# Editing a minibinder against a PadR-family regulator

The target is a PadR-family DNA-binding transcriptional regulator from Actinomycetes.

Target sequence: MSKRPVNVGEWPEPVPAGPAARLRRELARGTTELAVLSVLASQRRYGYELMKRLGQAGGGVLEIKEGTLYPLLHRLEDAGLITAAWEAEGRSRPRKYYSITPEGRAHLAVLRAEWAALVEAMGHLLDEEPT

Starting binder sequence: MSLEEIVREVFKEKRRRAKEWLIEQIRKILEDESLSDEQKKYKIEMANFKEGGEEDKLDDEEDEILEALRQ

This is the structural model for those sequences.
Amino acid sequence: MSKRPVNVGEWPEPVPAGPAARLRRELARGTTELAVLSVLASQRRYGYELMKRLGQAGGGVLEIKEGTLYPLLHRLEDAGLITAAWEAEGRSRPRKYYSITPEGRAHLAVLRAEWAALVEAMGHLLDEEPT
Amino acid sequence: MSLEEIVREVFKEKRRRAKEWLIEQIRKILEDESLSDEQKKYKIEMANFKEGGEEDKLDDEEDEILEALRQ
Repeated sequence: MSKRPVNVGEWPEPVPAGPAARLRRELARGTTELAVLSVLASQRRYGYELMKRLGQAGGGVLEIKEGTLYPLLHRLEDAGLITAAWEAEGRSRPRKYYSITPEGRAHLAVLRAEWAALVEAMGHLLDEEPT
Repeated sequence: MSLEEIVREVFKEKRRRAKEWLIEQIRKILEDESLSDEQKKYKIEMANFKEGGEEDKLDDEEDEILEALRQ
């Protein structure tokens, strides 16, 4: 069964708005908090490290720029889901490290469950016989 | 001089340029009379976050290169 062509990366000229690009944006917007909390749940990280891990794990789908990441980190800190601290670790310049809180871990568990439910529901819908 | 000293000097200059960029961004933000004080504060915090990220990156890259030279 052939799939429809995606608008991203395979076409001779860019398309300003395509269904694949729009879907990617909507999915990224809905999953960025889940992704950030997941990366911080494994260990505390400074901001550049967090961006790097999101890019590596996401295969380019979860690439997050500073303009998107900073507002999210600020909101998560305000909500008590993460904390931040400056640590030098033998460096002359300290780094700002982000750590997930117990409340953040509880929130992450909810987000993981919602994601799993969505994946299962979509799996059933996508496997239905065409009419 | 030594290869290590050259690497350290190159990265020192890269960090200096990142700080110069931040200072110029702050100057532009403060001169923008269309922004409220709260908007200026937020934009300065964003610029500071970006500069901090660039220096973190440069520190990691320098560490990797210097570690490679010691092997």

All structures and binding effects described here are predictions drawn from computer-generated interfaces, not measurements.

## The helical surface around target E66 and Y70

The first mutant carries two edits in the binder's second helix, M to Y at position 46 and K to V at position 50. The methionine rests against target G67, Y70 and P71, and the lysine against target E66. Predicted binding after these edits is improved, and the mutant becomes the parent.

The new tyrosine lies across target E66, G67 and Y70 and forms a hydrogen bond to the G67 backbone, while the valine stays against E66. Binder E45 no longer leans on target Y70, and binder D56 loses a backbone hydrogen bond to target R95. A flat ring may suit the surface left open by G67, which has no side chain, but neither edit can be credited alone.

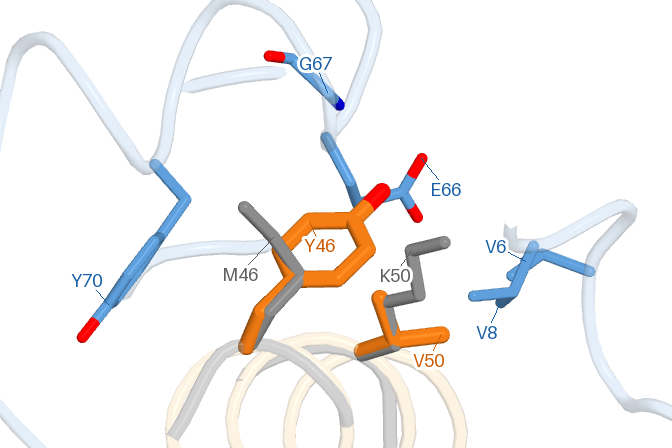
M to Y at position 46 and K to V at position 50 near target E66, G67 and Y70, with old side chains gray, new ones orange and target residues blue. Only one of the repeated predictions is pictured each time, with dashes for its possible hydrogen bonds; the text counts only contacts that most of the models share.

## The acidic stretch of the second helix

The next mutant combines D to E at position 63 with A to K at position 68. Neither old residue touches the target consistently in the parent. In this binder, the pair is predicted to reduce binding. The new residues find no lasting partner either, but the pose shifts and binder D56 loses contact with target Y48. Any effect is presumably indirect, and the parent is kept.

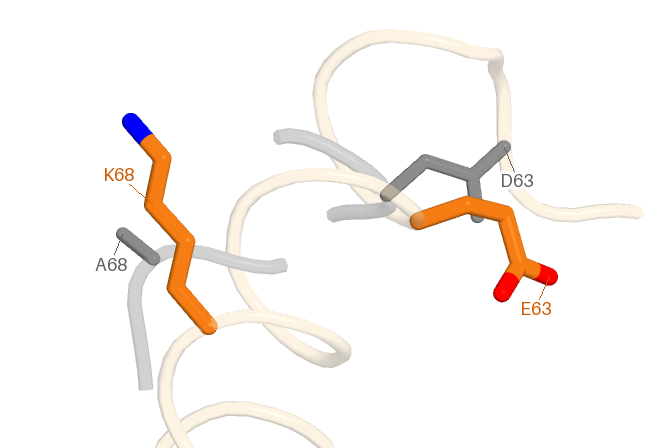
D to E at position 63 and A to K at position 68, with no target residue near enough to be drawn.

A single edit, D to Y at position 63, replaces the same unpartnered aspartate. Relative to the parent, modelled binding moves sharply downward. The mutant cannot be placed reliably on the target and is discarded. The parent's contacts do not explain so large an effect.

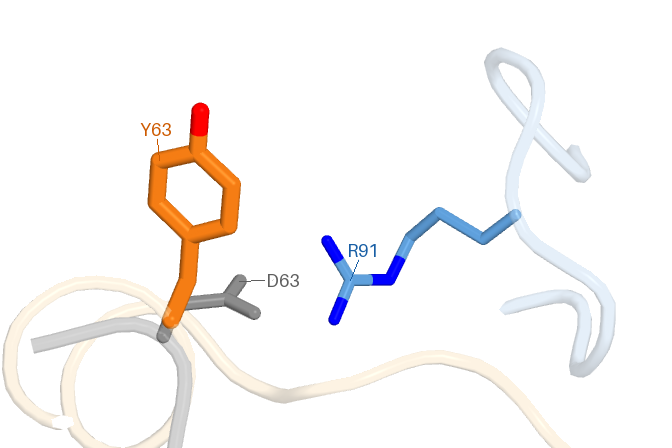
D to Y at position 63, shown with target R91.

The edit D to I at position 56 replaces an aspartate that sits against target Y46 and Y48 and forms salt bridges with target R93 and R95. Against the parent, this mutant is predicted to be a much weaker binder. It has no dependable pose and is dropped. The likely reason is that a branched hydrocarbon offers the arginines neither a compensating charge nor hydrogen-bond acceptors.

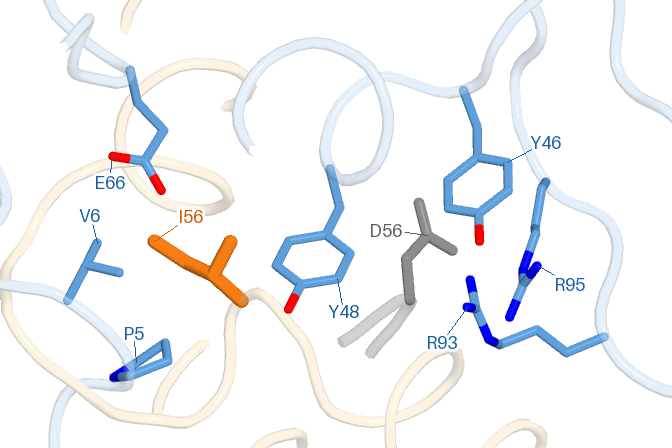
D to I at position 56, among target Y46, Y48, R93 and R95.

One helical turn along, D to T at position 60 changes a residue that only grazes target Y48 and K52. The computed verdict is a roughly equivalent binder. Threonine brushes the same residues just as lightly, suggesting that the aspartate contributes little in this pose. The parent stays as it is.

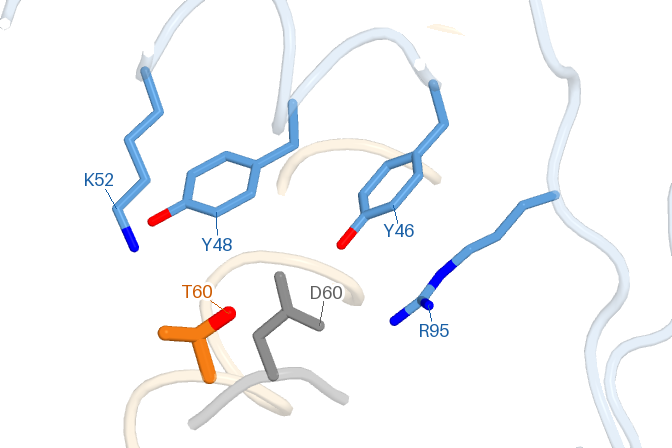
D to T at position 60, near target Y46, Y48, K52 and R95.

## The Y70 surface and the arginine-rich edge

Y to T at position 46 is paired with D to Y at position 59. The old tyrosine covers target E66, G67 and Y70, and the aspartate forms a salt bridge with target R91. Predicted binding after the two edits is reduced, so neither is retained.

Threonine scarcely reaches target G67 and Y70, and the tyrosine at 59 leans on target R93. The pose shifts, with binder Y42 moving from target Y70 to P71 and binder D56 leaving target Y48. Lost ring packing and the lost charge pair could each contribute.

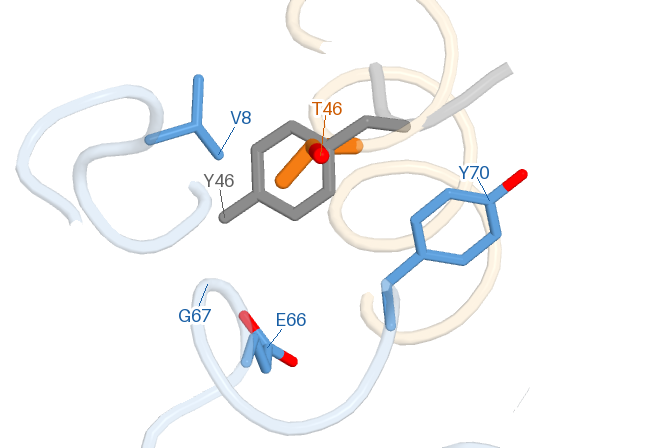
Y to T at position 46, facing target E66, G67 and Y70.

Another mutant carries E to L at position 55 and D to N at position 56. Both acids pair with target R93, and the aspartate also engages target Y46, Y48 and R95. In this binder, the combination lowers predicted binding, and the parent stands.

Leucine lies against target S92 and R93, and asparagine against target Y46, Y48 and R95, but neither can form a salt bridge. Elsewhere, binder E62 pairs with target R91, while binder R15 hydrogen-bonds to target S92 and brings its positive charge close to R91. These rearrangements apparently do not make up for neutralizing the two acids.

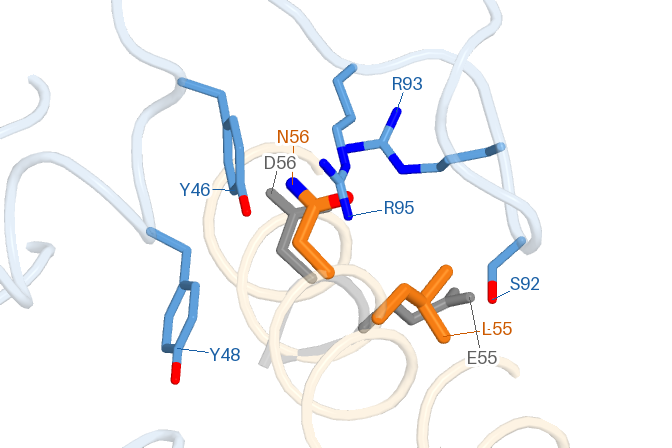
E to L at position 55 and D to N at position 56, with target Y46, Y48, S92, R93 and R95.

R to K at position 17, in the first helix, comes together with V to A at position 50. The arginine has no persistent target contact, while the valine rests on target E66. Modelled binding moves downward from the parent, and both edits are set aside. Lysine also finds no partner, alanine makes only glancing contact with E66, and binder Y46 loses its hydrogen bond to target G67. Thinner packing at 50 is a plausible cause, although the edit at 17 may share responsibility.

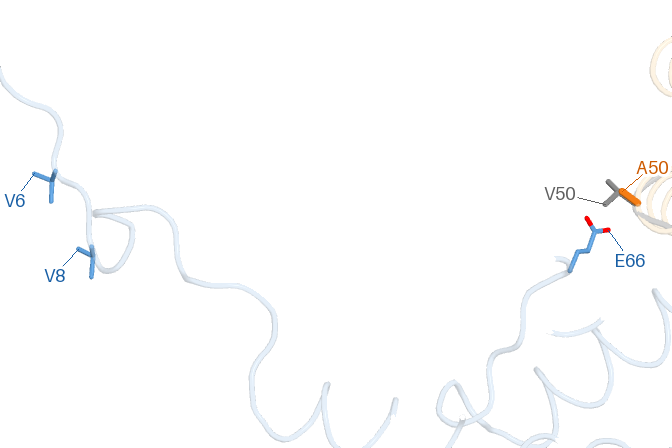
V to A at position 50, near target V6, V8 and E66.

The following mutant has Y to R at position 46 and E to F at position 55. These replace the ring over target E66, G67 and Y70 and an acid paired with target R93. The mutant is predicted to be a weaker binder than the parent and is not carried forward. Arginine touches only target Y70, and phenylalanine lies against R93 without offsetting its charge. Either the reduced coverage or the missing salt bridge could account for the decline.

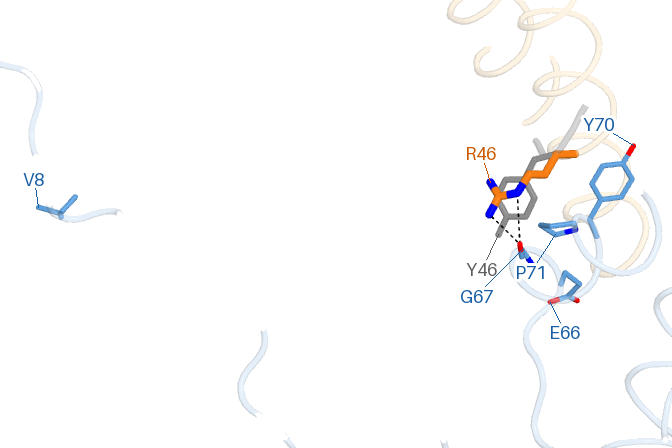
Y to R at position 46, with target E66, G67, Y70 and P71.

Y to F at position 46 removes just the hydroxyl from the ring that covers target E66, G67 and Y70 and hydrogen-bonds to the G67 backbone. The predicted verdict is a binder of about equal strength. Phenylalanine covers the same residues without the hydrogen bond, which suggests that the ring matters more than its hydroxyl. The parent keeps its tyrosine.

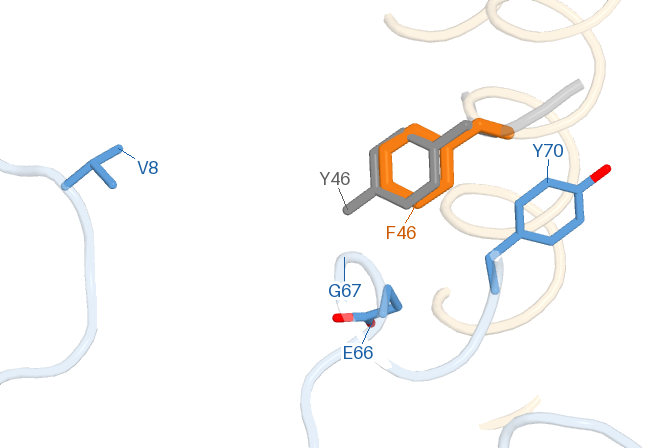
Y to F at position 46, beside target E66, G67 and Y70.

D to E at position 56 lengthens the acid that touches target Y46 and Y48 and bridges target R93 and R95. Computed binding after this edit is reduced, and the aspartate is retained.

Glutamate rests against target Y46 and R95 and hydrogen-bonds to the backbone of target Y48, but the salt bridges at this position disappear. Binder D59 now pairs with R95, and binder D60 settles against Y48. Taken with the isoleucine and asparagine mutants, this suggests that the site needs both a negative charge and the short reach of aspartate.

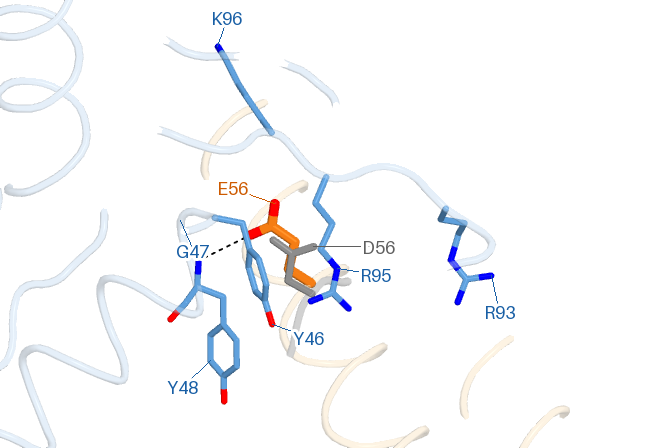
D to E at position 56, among target Y46, Y48, R93 and R95.

## The first helix and the contact with target Y48

W to F at position 21 shrinks a first-helix residue that has no consistent contact with the target. In this binder, the edit is expected to weaken binding, and it is not kept. Phenylalanine makes no steady contact either, so the interface offers no explanation. The larger ring may help support the binder's own fold.

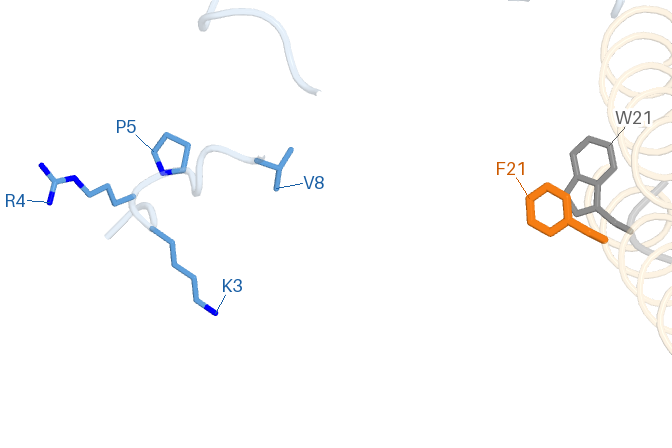
W to F at position 21, with target K3, R4, P5 and V8.

W to E at position 21 is then combined with K to M at position 57, where the lysine lies along target Y48. Relative to the parent, predicted binding moves downward, and the parent is unchanged. Methionine preserves the contact with Y48, and glutamate has no lasting target partner. Losing the tryptophan may be enough, as in the preceding mutant, but a cost at 57 cannot be excluded.

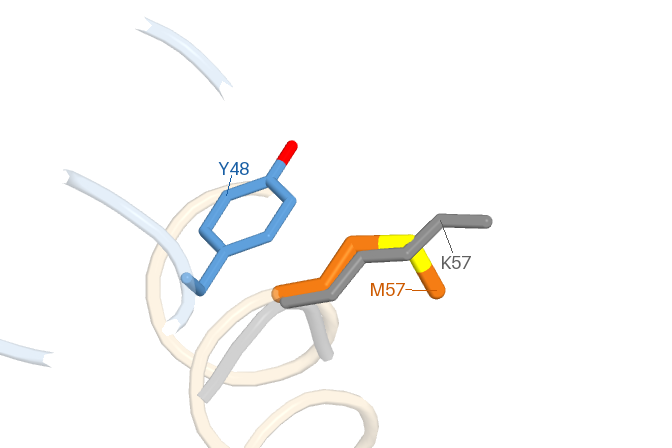
K to M at position 57, next to target Y48.

K to D at position 57 shortens the side chain that lies along target Y48 and reverses its charge. Compared with the parent, the mutant is predicted to bind far more weakly. No convincing pose emerges, and the edit is rejected. Aspartate lacks the long hydrocarbon stretch that can rest on a tyrosine ring, and it may also repel the binder's nearby D56 and D60.

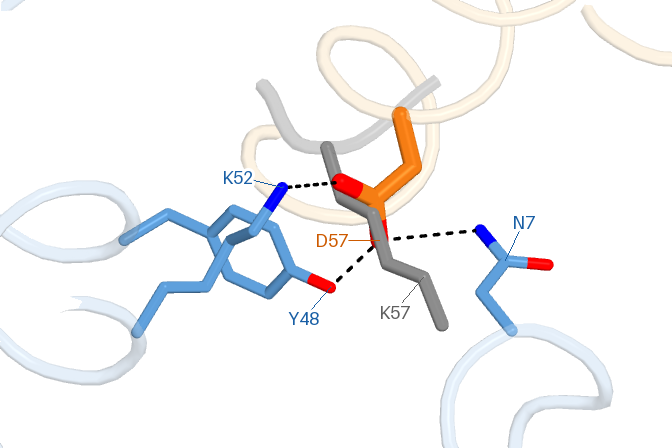
K to D at position 57, with target N7, Y48 and K52.

## The glycines in the second helix

G to N at position 53 adds a side chain where the binder only skims target Y48. The modelled verdict is an improved binder, which becomes the parent. Asparagine nestles against target G47, Y48, M51 and E66 and forms hydrogen bonds with the Y48 backbone and with E66. A small amide, able both to donate and to accept hydrogen bonds, appears to fill a gap while satisfying the polar groups that line it.

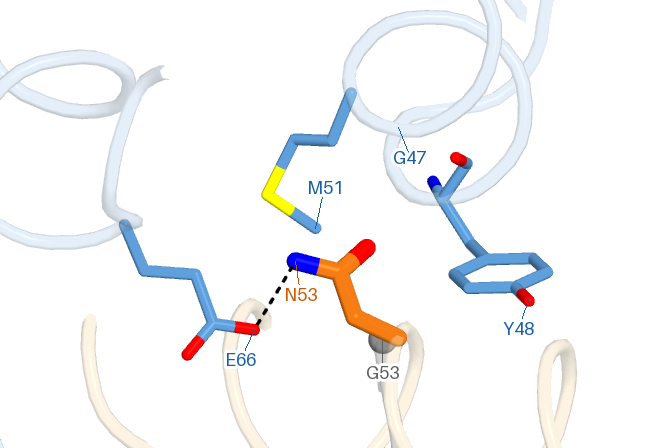
G to N at position 53, among target G47, Y48, M51 and E66.

G to E at position 52 changes the neighboring glycine, which has only marginal contact with target R93. Predicted binding after the edit is improved, and this mutant becomes the parent. Glutamate rests against W86 on a target strand, while binder N53 gives up its packing with target Y48 but keeps its hydrogen bonds. No salt bridge appears at 52, so the gain may come from contact with the tryptophan and from a steadier helix once the flexible glycine is replaced.

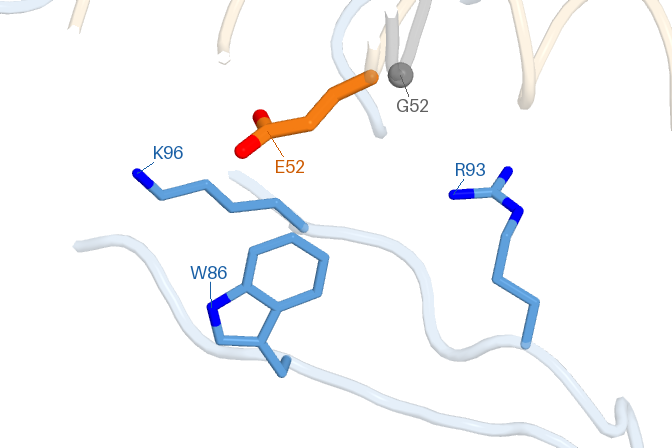
G to E at position 52, with target W86, R93 and K96.

## The complex and what the target asks of a binder

The best design carries M to Y at position 46, K to V at position 50, G to E at position 52 and G to N at position 53. It is predicted to bind far better than the starting binder, and its interface is modelled with confidence.

Final binder sequence: MSLEEIVREVFKEKRRRAKEWLIEQIRKILEDESLSDEQKKYKIEYANFVEENEEDKLDDEEDEILEALRQ

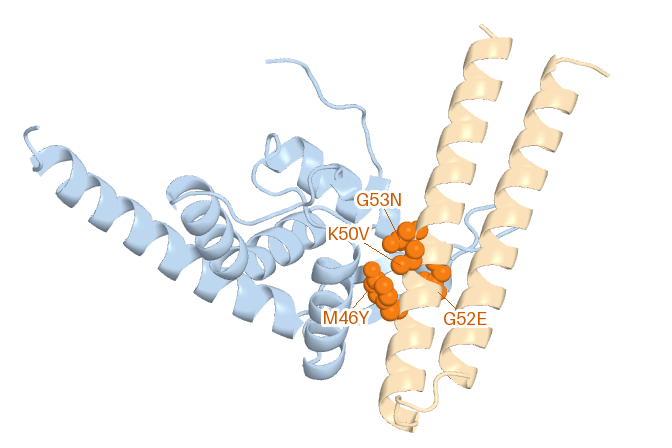
The whole final complex, with the target pale blue, the binder pale orange and the side chains that differ from the start as orange spheres.

The binder's second helix carries the interface. Over target E66, G67 and Y70, the predictions favor an aromatic ring at binder position 46, either tyrosine or phenylalanine, with valine at 50 beside it. Binder Y42, E45 and F49 also engage target Y70, though none is tested by an edit. In the middle, the predictions favor side chains over glycine: asparagine at 53 to hydrogen-bond with target E66 and the Y48 backbone, and glutamate at 52 against target W86.

Toward target R91, R93 and R95, the predictions favor acids, with the clearest case for aspartate at binder position 56. Binder E55, D59, D60 and D63 also form salt bridges in the final complex, although the evidence at 55 and 59 comes only from paired edits, and 60 tolerates threonine in an earlier parent. Binder K57 supplies a long side chain against target Y48.

The predictions argue most strongly against isoleucine at binder position 56, aspartate at 57 and tyrosine at 63. They also disfavor lengthening the acid at 56 and replacing binder W21, even though that tryptophan makes no steady contact with the target.